# Mutating a minibinder against NusB

The target was the transcription antitermination protein NusB, from Bacteria candidate phyla.

Target sequence: MSTKKSVFTDDPRHIARRVALATLFSWGFLSQNLDECQQYAESVIEAKDYDIDLAKFLIKGVTENIDTLDGFVGYVAREYPVEQMAKVDLIATRIALFEVMIAKNSPLKVAVDEAVLLAKEFGGDGSGKFVNGVLGSIAKLLNLG

Starting binder sequence: MSDKKIEEALKELLEYLEEKYGRKVKLFRLLFYYMLKKLDNSDSSPEEKKKILRELIEELIKQGFGDDSEIQKLYKEFK

A model of the two together, with the target as the first chain:
Amino acid sequence: MSTKKSVFTDDPRHIARRVALATLFSWGFLSQNLDECQQYAESVIEAKDYDIDLAKFLIKGVTENIDTLDGFVGYVAREYPVEQMAKVDLIATRIALFEVMIAKNSPLKVAVDEAVLLAKEFGGDGSGKFVNGVLGSIAKLLNLG
Amino acid sequence: MSDKKIEEALKELLEYLEEKYGRKVKLFRLLFYYMLKKLDNSDSSPEEKKKILRELIEELIKQGFGDDSEIQKLYKEFK
């Protein structure tokens, strides 16, 4: 199957986003030390030769800006309070929003594509569609694209 | 519920999820490692461990596993 190609030969920046999502998932669930969460995330997803600085940047950026990021999500996803969203979908969306709106380190299309890939890998059926829809709605509302 | 019974429930749930759903539950495997580590930590109360297990089951339901009869059975047990 293609898992080895996508996990071990992918762009180091994509792997960094995979590590960031897995770290934030466990941290938000278990309230553990972020460095410990990242070490376990690296082991579970078998992350090697990735952009460690980008991963730490995303992890810190999301954790420090959660209220702002969730505010954008909650505004467009009015049927579902943020607390009721699947955590994978929410975290993938948070990473994309942080990169586009706060860090401004990624074009909108790249950030959306990356978030959809994360949602497809780690989320449930329909997570990719959901994340794409939420980010599209936010982009239209805020005239980002 | 005792630490031993919580630990057994976690191991059985992990085995069940990996067998039935494979890679779709990879991040839950990460949480199981943390839960098992917390069960070895004498500072965490059984009530805290039960709460985390309940939240894990709730997250499984949010991610689309709510129609699974074994997950619903565990949800009722740990609710």

All structures and changes in binding were predicted by computation, and none was checked by measurement.

## 1. Tryptophan in place of Glu59

Glu59, on binder helix 3, lay against target Phe25, Phe29, Ala86 and Lys87 and hydrogen-bonded to the Lys87 backbone. In the prediction, the tryptophan mutant seemed to bind less strongly than the starting design, which remained the baseline. It could not be placed reliably on the target. A large aromatic ring may have crowded this site.

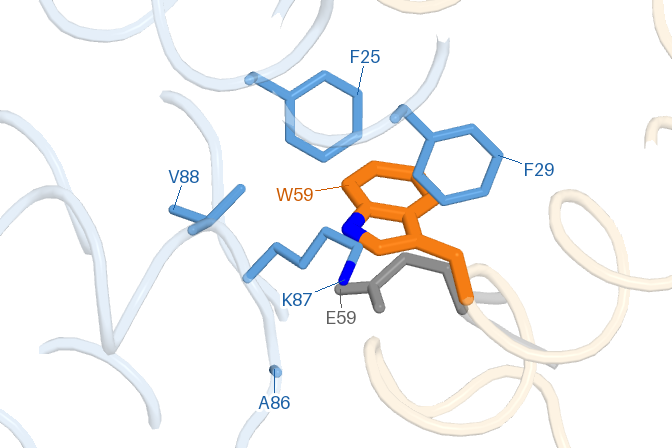
Tryptophan (orange, new) in place of binder Glu59 (gray, old), overlaid on the baseline pose, with target Phe25, Phe29 and Lys87 in blue. In every panel, a dashed line is a polar contact in that particular model; only those that persist from model to model count as bonds in the text.

## 2. Glutamate in place of Lys37, leucine in place of Glu59

Lys37, on binder helix 2, formed a salt bridge with target Glu36 and a hydrogen bond with target Tyr40, while Glu59 reached the target's Lys87 backbone. Relative to the baseline, predicted binding deteriorated. No dependable bound structure emerged. Repulsion from target Glu36 was plausible, but the leucine alone could have accounted for the loss.

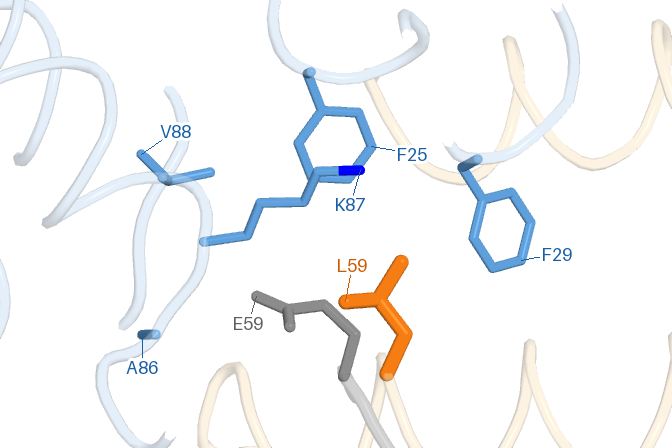
Leucine in place of binder Glu59, with target Phe25, Phe29 and Lys87.

## 3. Methionine in place of Glu59, asparagine in place of Gln63

Binder Glu59 and Gln63 sat a helical turn apart, touching target Lys87 and Val88 respectively. Bearing both substitutions, the binder was predicted to bind less strongly than the baseline. Its position on the target was uncertain, and the effects of a nonpolar residue at 59 and a shorter amide at 63 could not be separated.

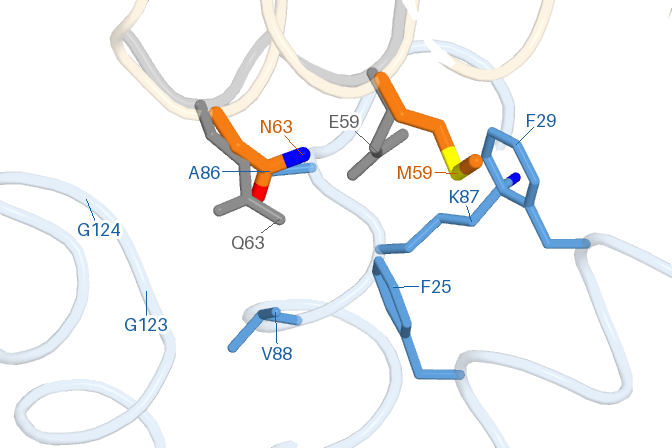
Methionine and asparagine in place of binder Glu59 and Gln63, overlaid on the baseline pose, with target Phe25, Lys87 and Val88.

## 4. Lysine in place of Leu27

Leu27, on binder helix 2, nestled among target Ala22, Phe25 and Phe122. In comparison to the baseline, the lysine mutant showed a loss of computed affinity. The model gave no trustworthy complex. Burying a charge in this hydrophobic patch probably carried a desolvation cost.

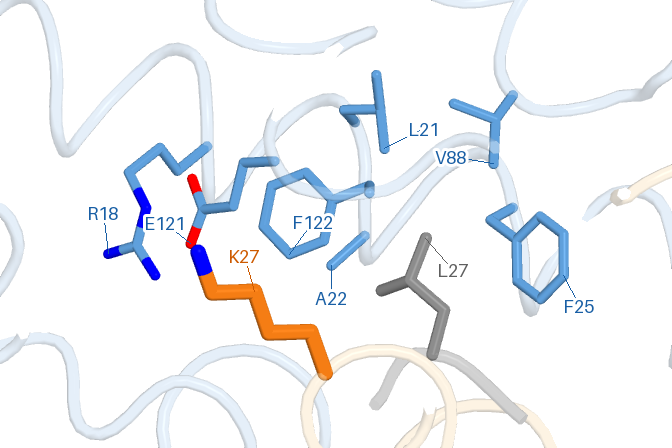
Lysine in place of binder Leu27, overlaid on the baseline pose, with target Ala22, Phe25 and Phe122.

## 5. Arginine in place of Lys37

Binder Lys37 paired with target Glu36 and hydrogen-bonded to target Tyr40. Modeling suggested that, with arginine there, the binder roughly retained its affinity, and the baseline stood. Arginine made the same contacts, as suited another long, positive side chain. Elsewhere, the salt bridge from binder Lys24 to target Asp125 disappeared without evident cost.

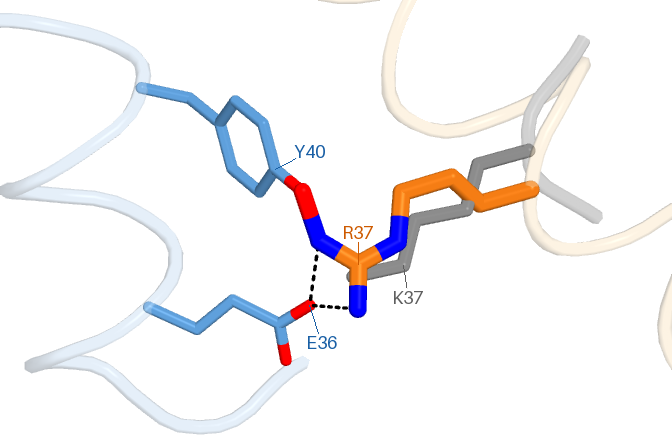
Arginine in place of binder Lys37, with target Glu36 and Tyr40.

## 6. Tryptophan in place of Leu56

Leu56, on binder helix 3, rested against target Phe29. As modeled, the tryptophan mutant seemed to bind about as strongly as the baseline, and it was not kept. The ring only grazed Phe29, while binder Lys26 gained contact with target Ile45. The extra bulk apparently found little to cover.

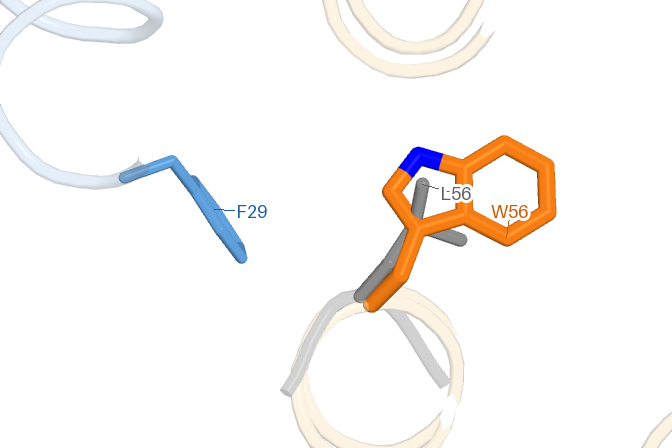
Tryptophan in place of binder Leu56, with target Phe29.

## 7. Asparagine in place of Glu55

Binder Glu55 also leaned on target Phe29. Predicted binding persisted essentially unchanged, so the baseline stayed. Asparagine hardly reached the ring, and binder Leu30 lost touch with target Ala22, suggesting that neither contact contributed much.

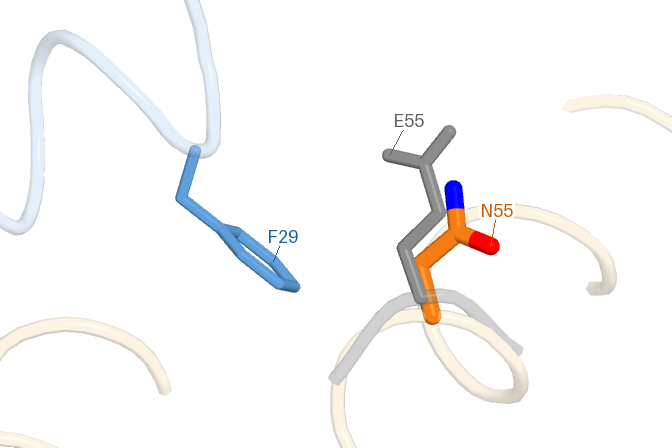
Asparagine in place of binder Glu55, with target Phe29.

## 8. Leucine in place of Glu59

Binder Glu59, lying between the target's Phe25, Phe29 and Lys87, was now changed to leucine on its own. Bearing this substitution, the binder was expected to bind less strongly than the baseline. No reliable binding mode was found. Leucine thus needed no help from the other mutation in mutant 2 to do harm, perhaps because a bulky nonpolar group fitted poorly beside the target's polar backbone.

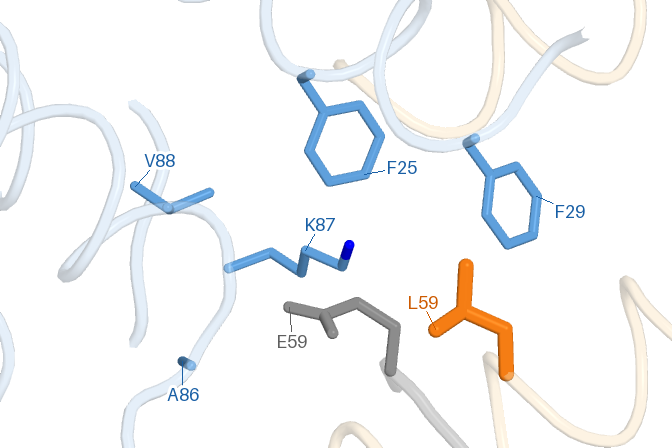
Leucine in place of binder Glu59, with target Phe25, Phe29 and Lys87.

## 9. Methionine in place of Ile52, glutamine in place of Glu59

On binder helix 3, Ile52 touched target Leu30, and Glu59 touched target Phe25, Phe29, Ala86 and Lys87. In comparison to the baseline, the double mutant showed a loss of predicted affinity. Met52 made no lasting contact. Gln59 kept the hydrogen bond to the target's Lys87 backbone but lost Phe25 and Ala86. Either mutation could have been responsible.

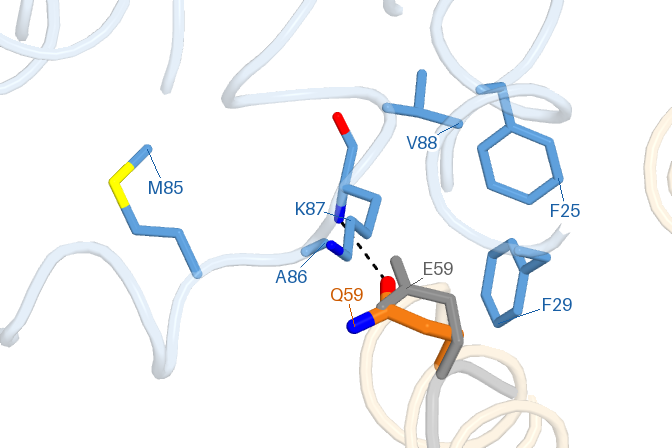
Glutamine in place of binder Glu59, with target Phe25, Phe29, Ala86 and Lys87.

## 10. Glycine in place of Leu30

The binder's Leu30, on helix 2, contacted target Ala22, Ser26, Tyr40, Ala41 and Val44. Modeling suggested that, upon the change to glycine, the binder gained affinity, and this mutant became the baseline. Gly30 merely brushed target Val44, so the contacts did not explain the gain. Although glycine usually destabilizes helices, removing the side chain may have let this one settle more comfortably against the target.

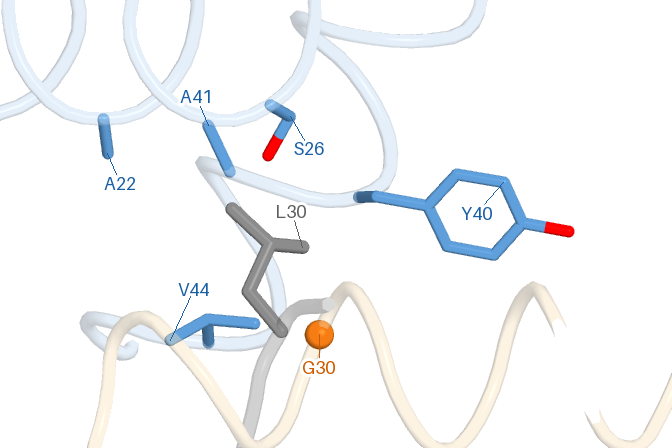
Glycine in place of binder Leu30, with target Ala22, Ser26, Tyr40 and Val44.

## 11. Phenylalanine in place of Leu27, leucine in place of Arg29

Binder Leu27 occupied the patch formed by target Ala22, Phe25 and Phe122, and binder Arg29 hydrogen-bonded to the target's Val44 backbone. By computation, this mutant seemed to bind less strongly than the new baseline. Phe27 kept leucine's partners, Leu29 had no stable partner, and binder Glu59 parted from target Phe29. Either the larger ring or the missing hydrogen bond might have been the cause.

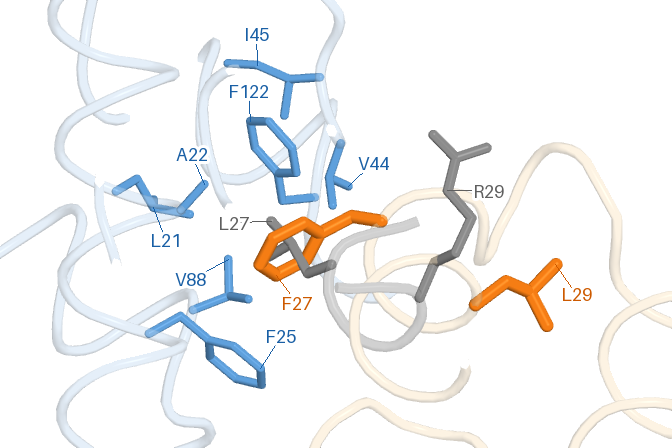
Phenylalanine and leucine in place of binder Leu27 and Arg29, with target Ala22, Phe25, Val44 and Phe122.

## 12. Serine in place of Glu59

In this baseline, binder Glu59 touched target Phe25, Phe29 and Lys87 and still bonded to the Lys87 backbone. With serine, predicted binding improved, and the mutation was carried forward alongside Gly30. Ser59 touched only Phe29, but binder Gln63 gained hydrogen bonds to the target's Val88 backbone and Asp89, plus contact with target Gly123. A small polar residue probably gave Gln63 room to engage, which the larger replacements would not have offered.

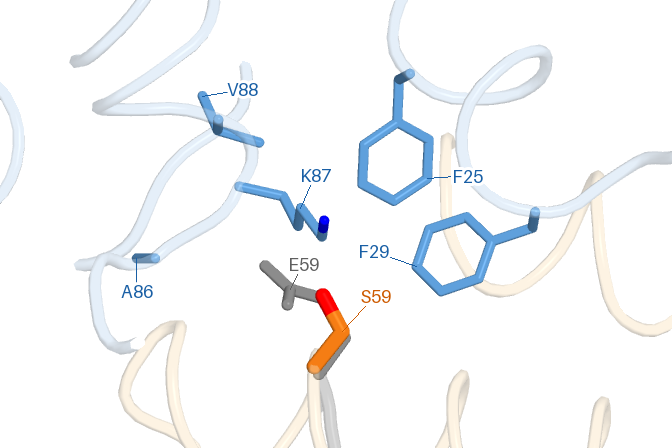
Serine in place of binder Glu59, with target Phe25, Phe29, Lys87 and Val88.

## 13. Histidine in place of Lys24

Lys24, on binder helix 2, formed a salt bridge with target Asp125. Bearing histidine instead, the binder was predicted to bind far less strongly than the baseline. His24 held no consistent contact. Since mutant 5 had lost the same bridge harmlessly, lysine's reach and flexibility near this target loop may have mattered more than that particular pairing.

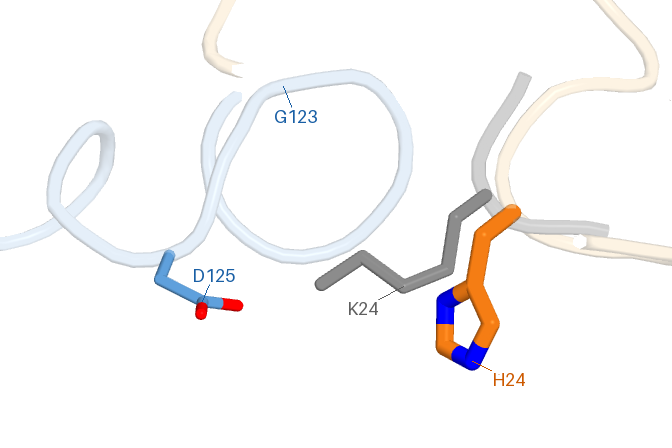
Histidine in place of binder Lys24, with target Gly123 and Asp125.

## 14. Proline in place of Glu55, phenylalanine in place of Leu56

Both original binder residues lay against target Phe29. In comparison to the baseline, the mutant showed a large loss of computed affinity. Phe56 kept that contact, while Pro55 scarcely made it. Binder Met35 gained target Leu30, but binder Lys24 and Lys26 lost target Asp125 and Val44 respectively. Proline, which lacks a backbone amide hydrogen, may have distorted helix 3, though it was not tested alone.

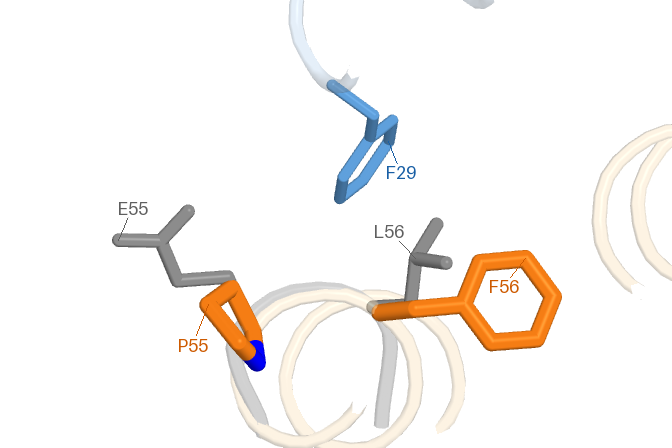
Proline and phenylalanine in place of binder Glu55 and Leu56, with target Phe29.

## 15. Phenylalanine in place of Leu27

Binder Leu27 still sat among target Ala22, Phe25 and Phe122. Modeling suggested that, with phenylalanine as the only change from the baseline, the binder lost much of its affinity. The ring left target Phe25 and reached Leu21 and Ile45, while binder Leu31 lost target Phe29 and Leu30. An oversized side chain likely shifted helix 2 and spoiled neighboring contacts.

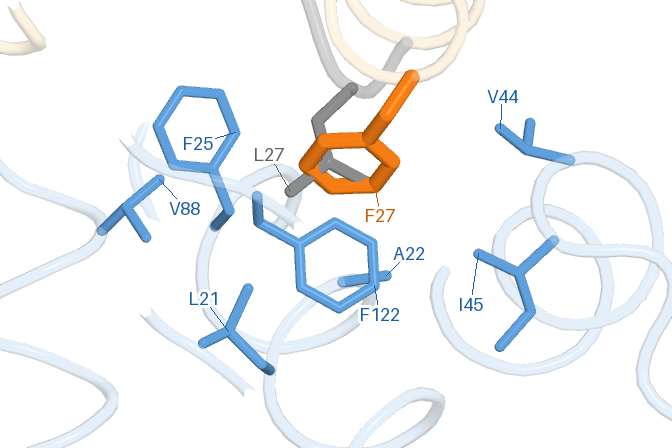
Phenylalanine in place of binder Leu27, with target Leu21, Phe25, Ile45 and Phe122.

## 16. Alanine in place of Gln63

Binder Gln63 hydrogen-bonded to the target's Val88 backbone, Asp89 and Ser127, and touched its Ala86 and Gly123. Relative to the baseline, predicted binding deteriorated sharply. The mutant had no well-defined placement on the target. A methyl group could supply none of those hydrogen bonds, which probably removed an anchor for helix 3.

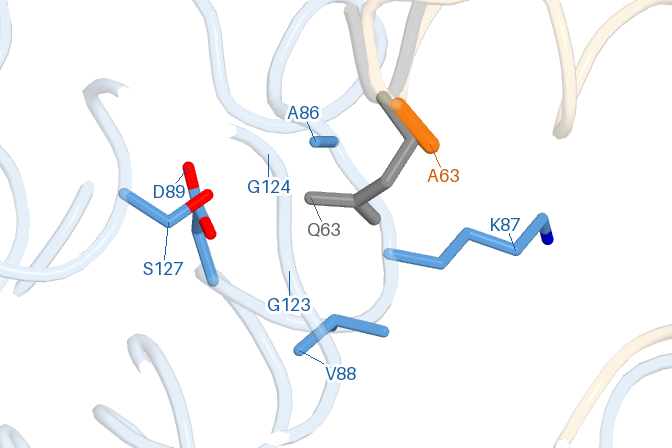
Alanine in place of binder Gln63, with target Val88, Asp89 and Ser127.

## 17. Tyrosine in place of Phe28, glutamate in place of Lys37

On binder helix 2, Phe28 lay against target Phe25, while Lys37 no longer had a regular partner. Bearing both substitutions, the binder was predicted to bind more strongly, and it became the baseline. Tyr28 kept the aromatic contact, and Glu37 remained unengaged. Binder Lys24 traded target Asp125 for a hydrogen bond to the target's Lys120 backbone and contact with its Gly124. That rearrangement may have helped, but neither mutation could be credited alone.

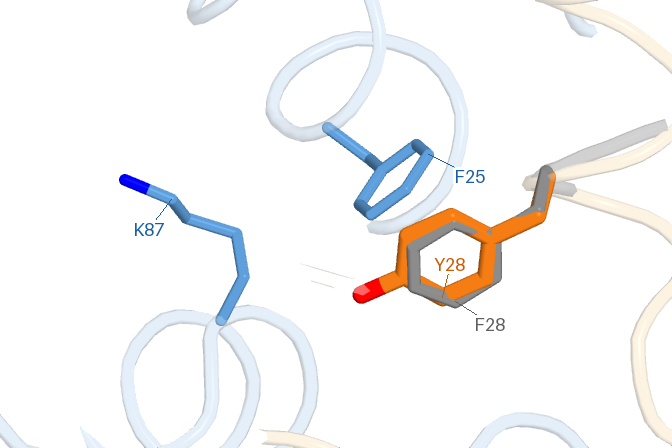
Tyrosine in place of binder Phe28, with target Phe25 and Lys87.

## 18. Histidine in place of Lys24, leucine in place of Lys62

Binder Lys24 and Lys62 hydrogen-bonded to the backbones of target Lys120 and Glu83 respectively. In the prediction, this mutant seemed to bind far less strongly than the baseline. His24 bonded to the target backbone at Lys120, Glu121 and Gly123, Leu62 touched target Gln84 instead of Glu83, and binder Gln63 lost its bond to target Lys87. The histidine's added bonds evidently did not compensate for replacing the lysines, although each mutation's share was unknown.

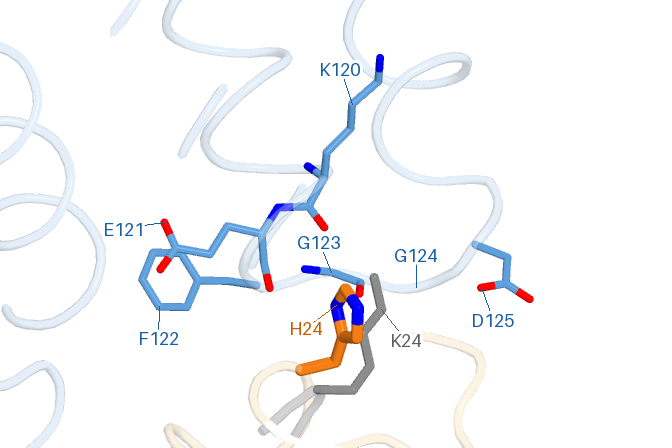
Histidine in place of binder Lys24, with target Lys120, Glu121 and Gly123.

## 19. Alanine in place of Gln63

Binder Gln63 now hydrogen-bonded to the target's Lys87 and Val88 backbones as well as its Asp89 and Ser127. In comparison to the baseline, the alanine mutant showed a large loss of predicted affinity. Ala63 only skimmed target Ala86. Salt bridges appeared from binder Lys24 and Lys38 to target Asp125 and Glu36 respectively, but apparently could not replace the glutamine's network.

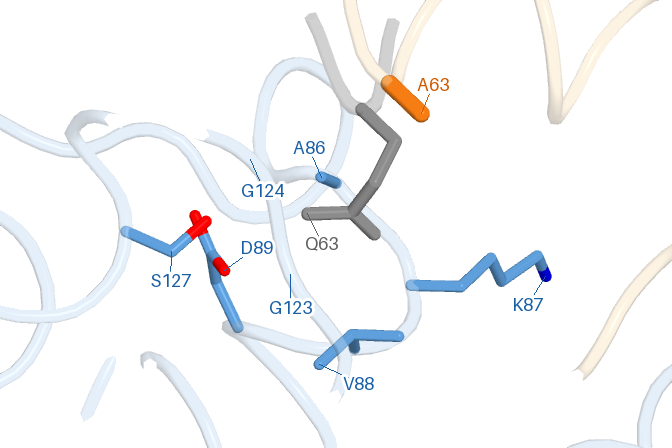
Alanine in place of binder Gln63, with target Lys87, Val88, Asp89 and Ser127.

## The final design and what NusB favored

The best design was mutant 17, with glycine in place of Leu30, serine in place of Glu59, tyrosine in place of Phe28 and glutamate in place of Lys37. It was predicted to bind far more strongly than the starting design, and its interface was modeled with confidence.

Final binder sequence: MSDKKIEEALKELLEYLEEKYGRKVKLYRGLFYYMLEKLDNSDSSPEEKKKILRELIESLIKQGFGDDSEIQKLYKEFK

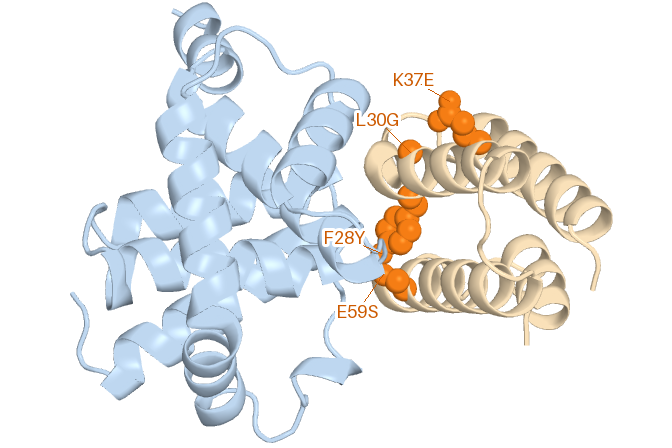
The final complex, with the target pale blue, the binder pale orange and the side chains that differ from the start as orange spheres.

The predictions favored a hydrophobic center of carefully matched size. Binder Leu27 fitted target Ala22, Phe25 and Phe122, while binder Tyr28, Leu31 and Leu56 together covered target Phe25 and Phe29. Binder Tyr34 extended the interface to target Leu30, Gln32 and Tyr40. Small residues were preferred at binder positions 30 and 59, even though they touched less of the target, and in the final model the Gly30 backbone hydrogen-bonded to target Tyr40.

Around this center, the predictions favored long polar side chains. Glutamine at binder position 63 engaged the target from Lys87 to Asp89 and at Ser127, and lysine at 24 reached target Lys120 and Gly124. Binder Lys62 bonded to the target's Glu83 backbone, but was never mutated alone.

The predictions argued against lysine or phenylalanine at binder position 27, bulky nonpolar residues at 59, histidine at 24, alanine at 63 and, less certainly, proline within helix 3.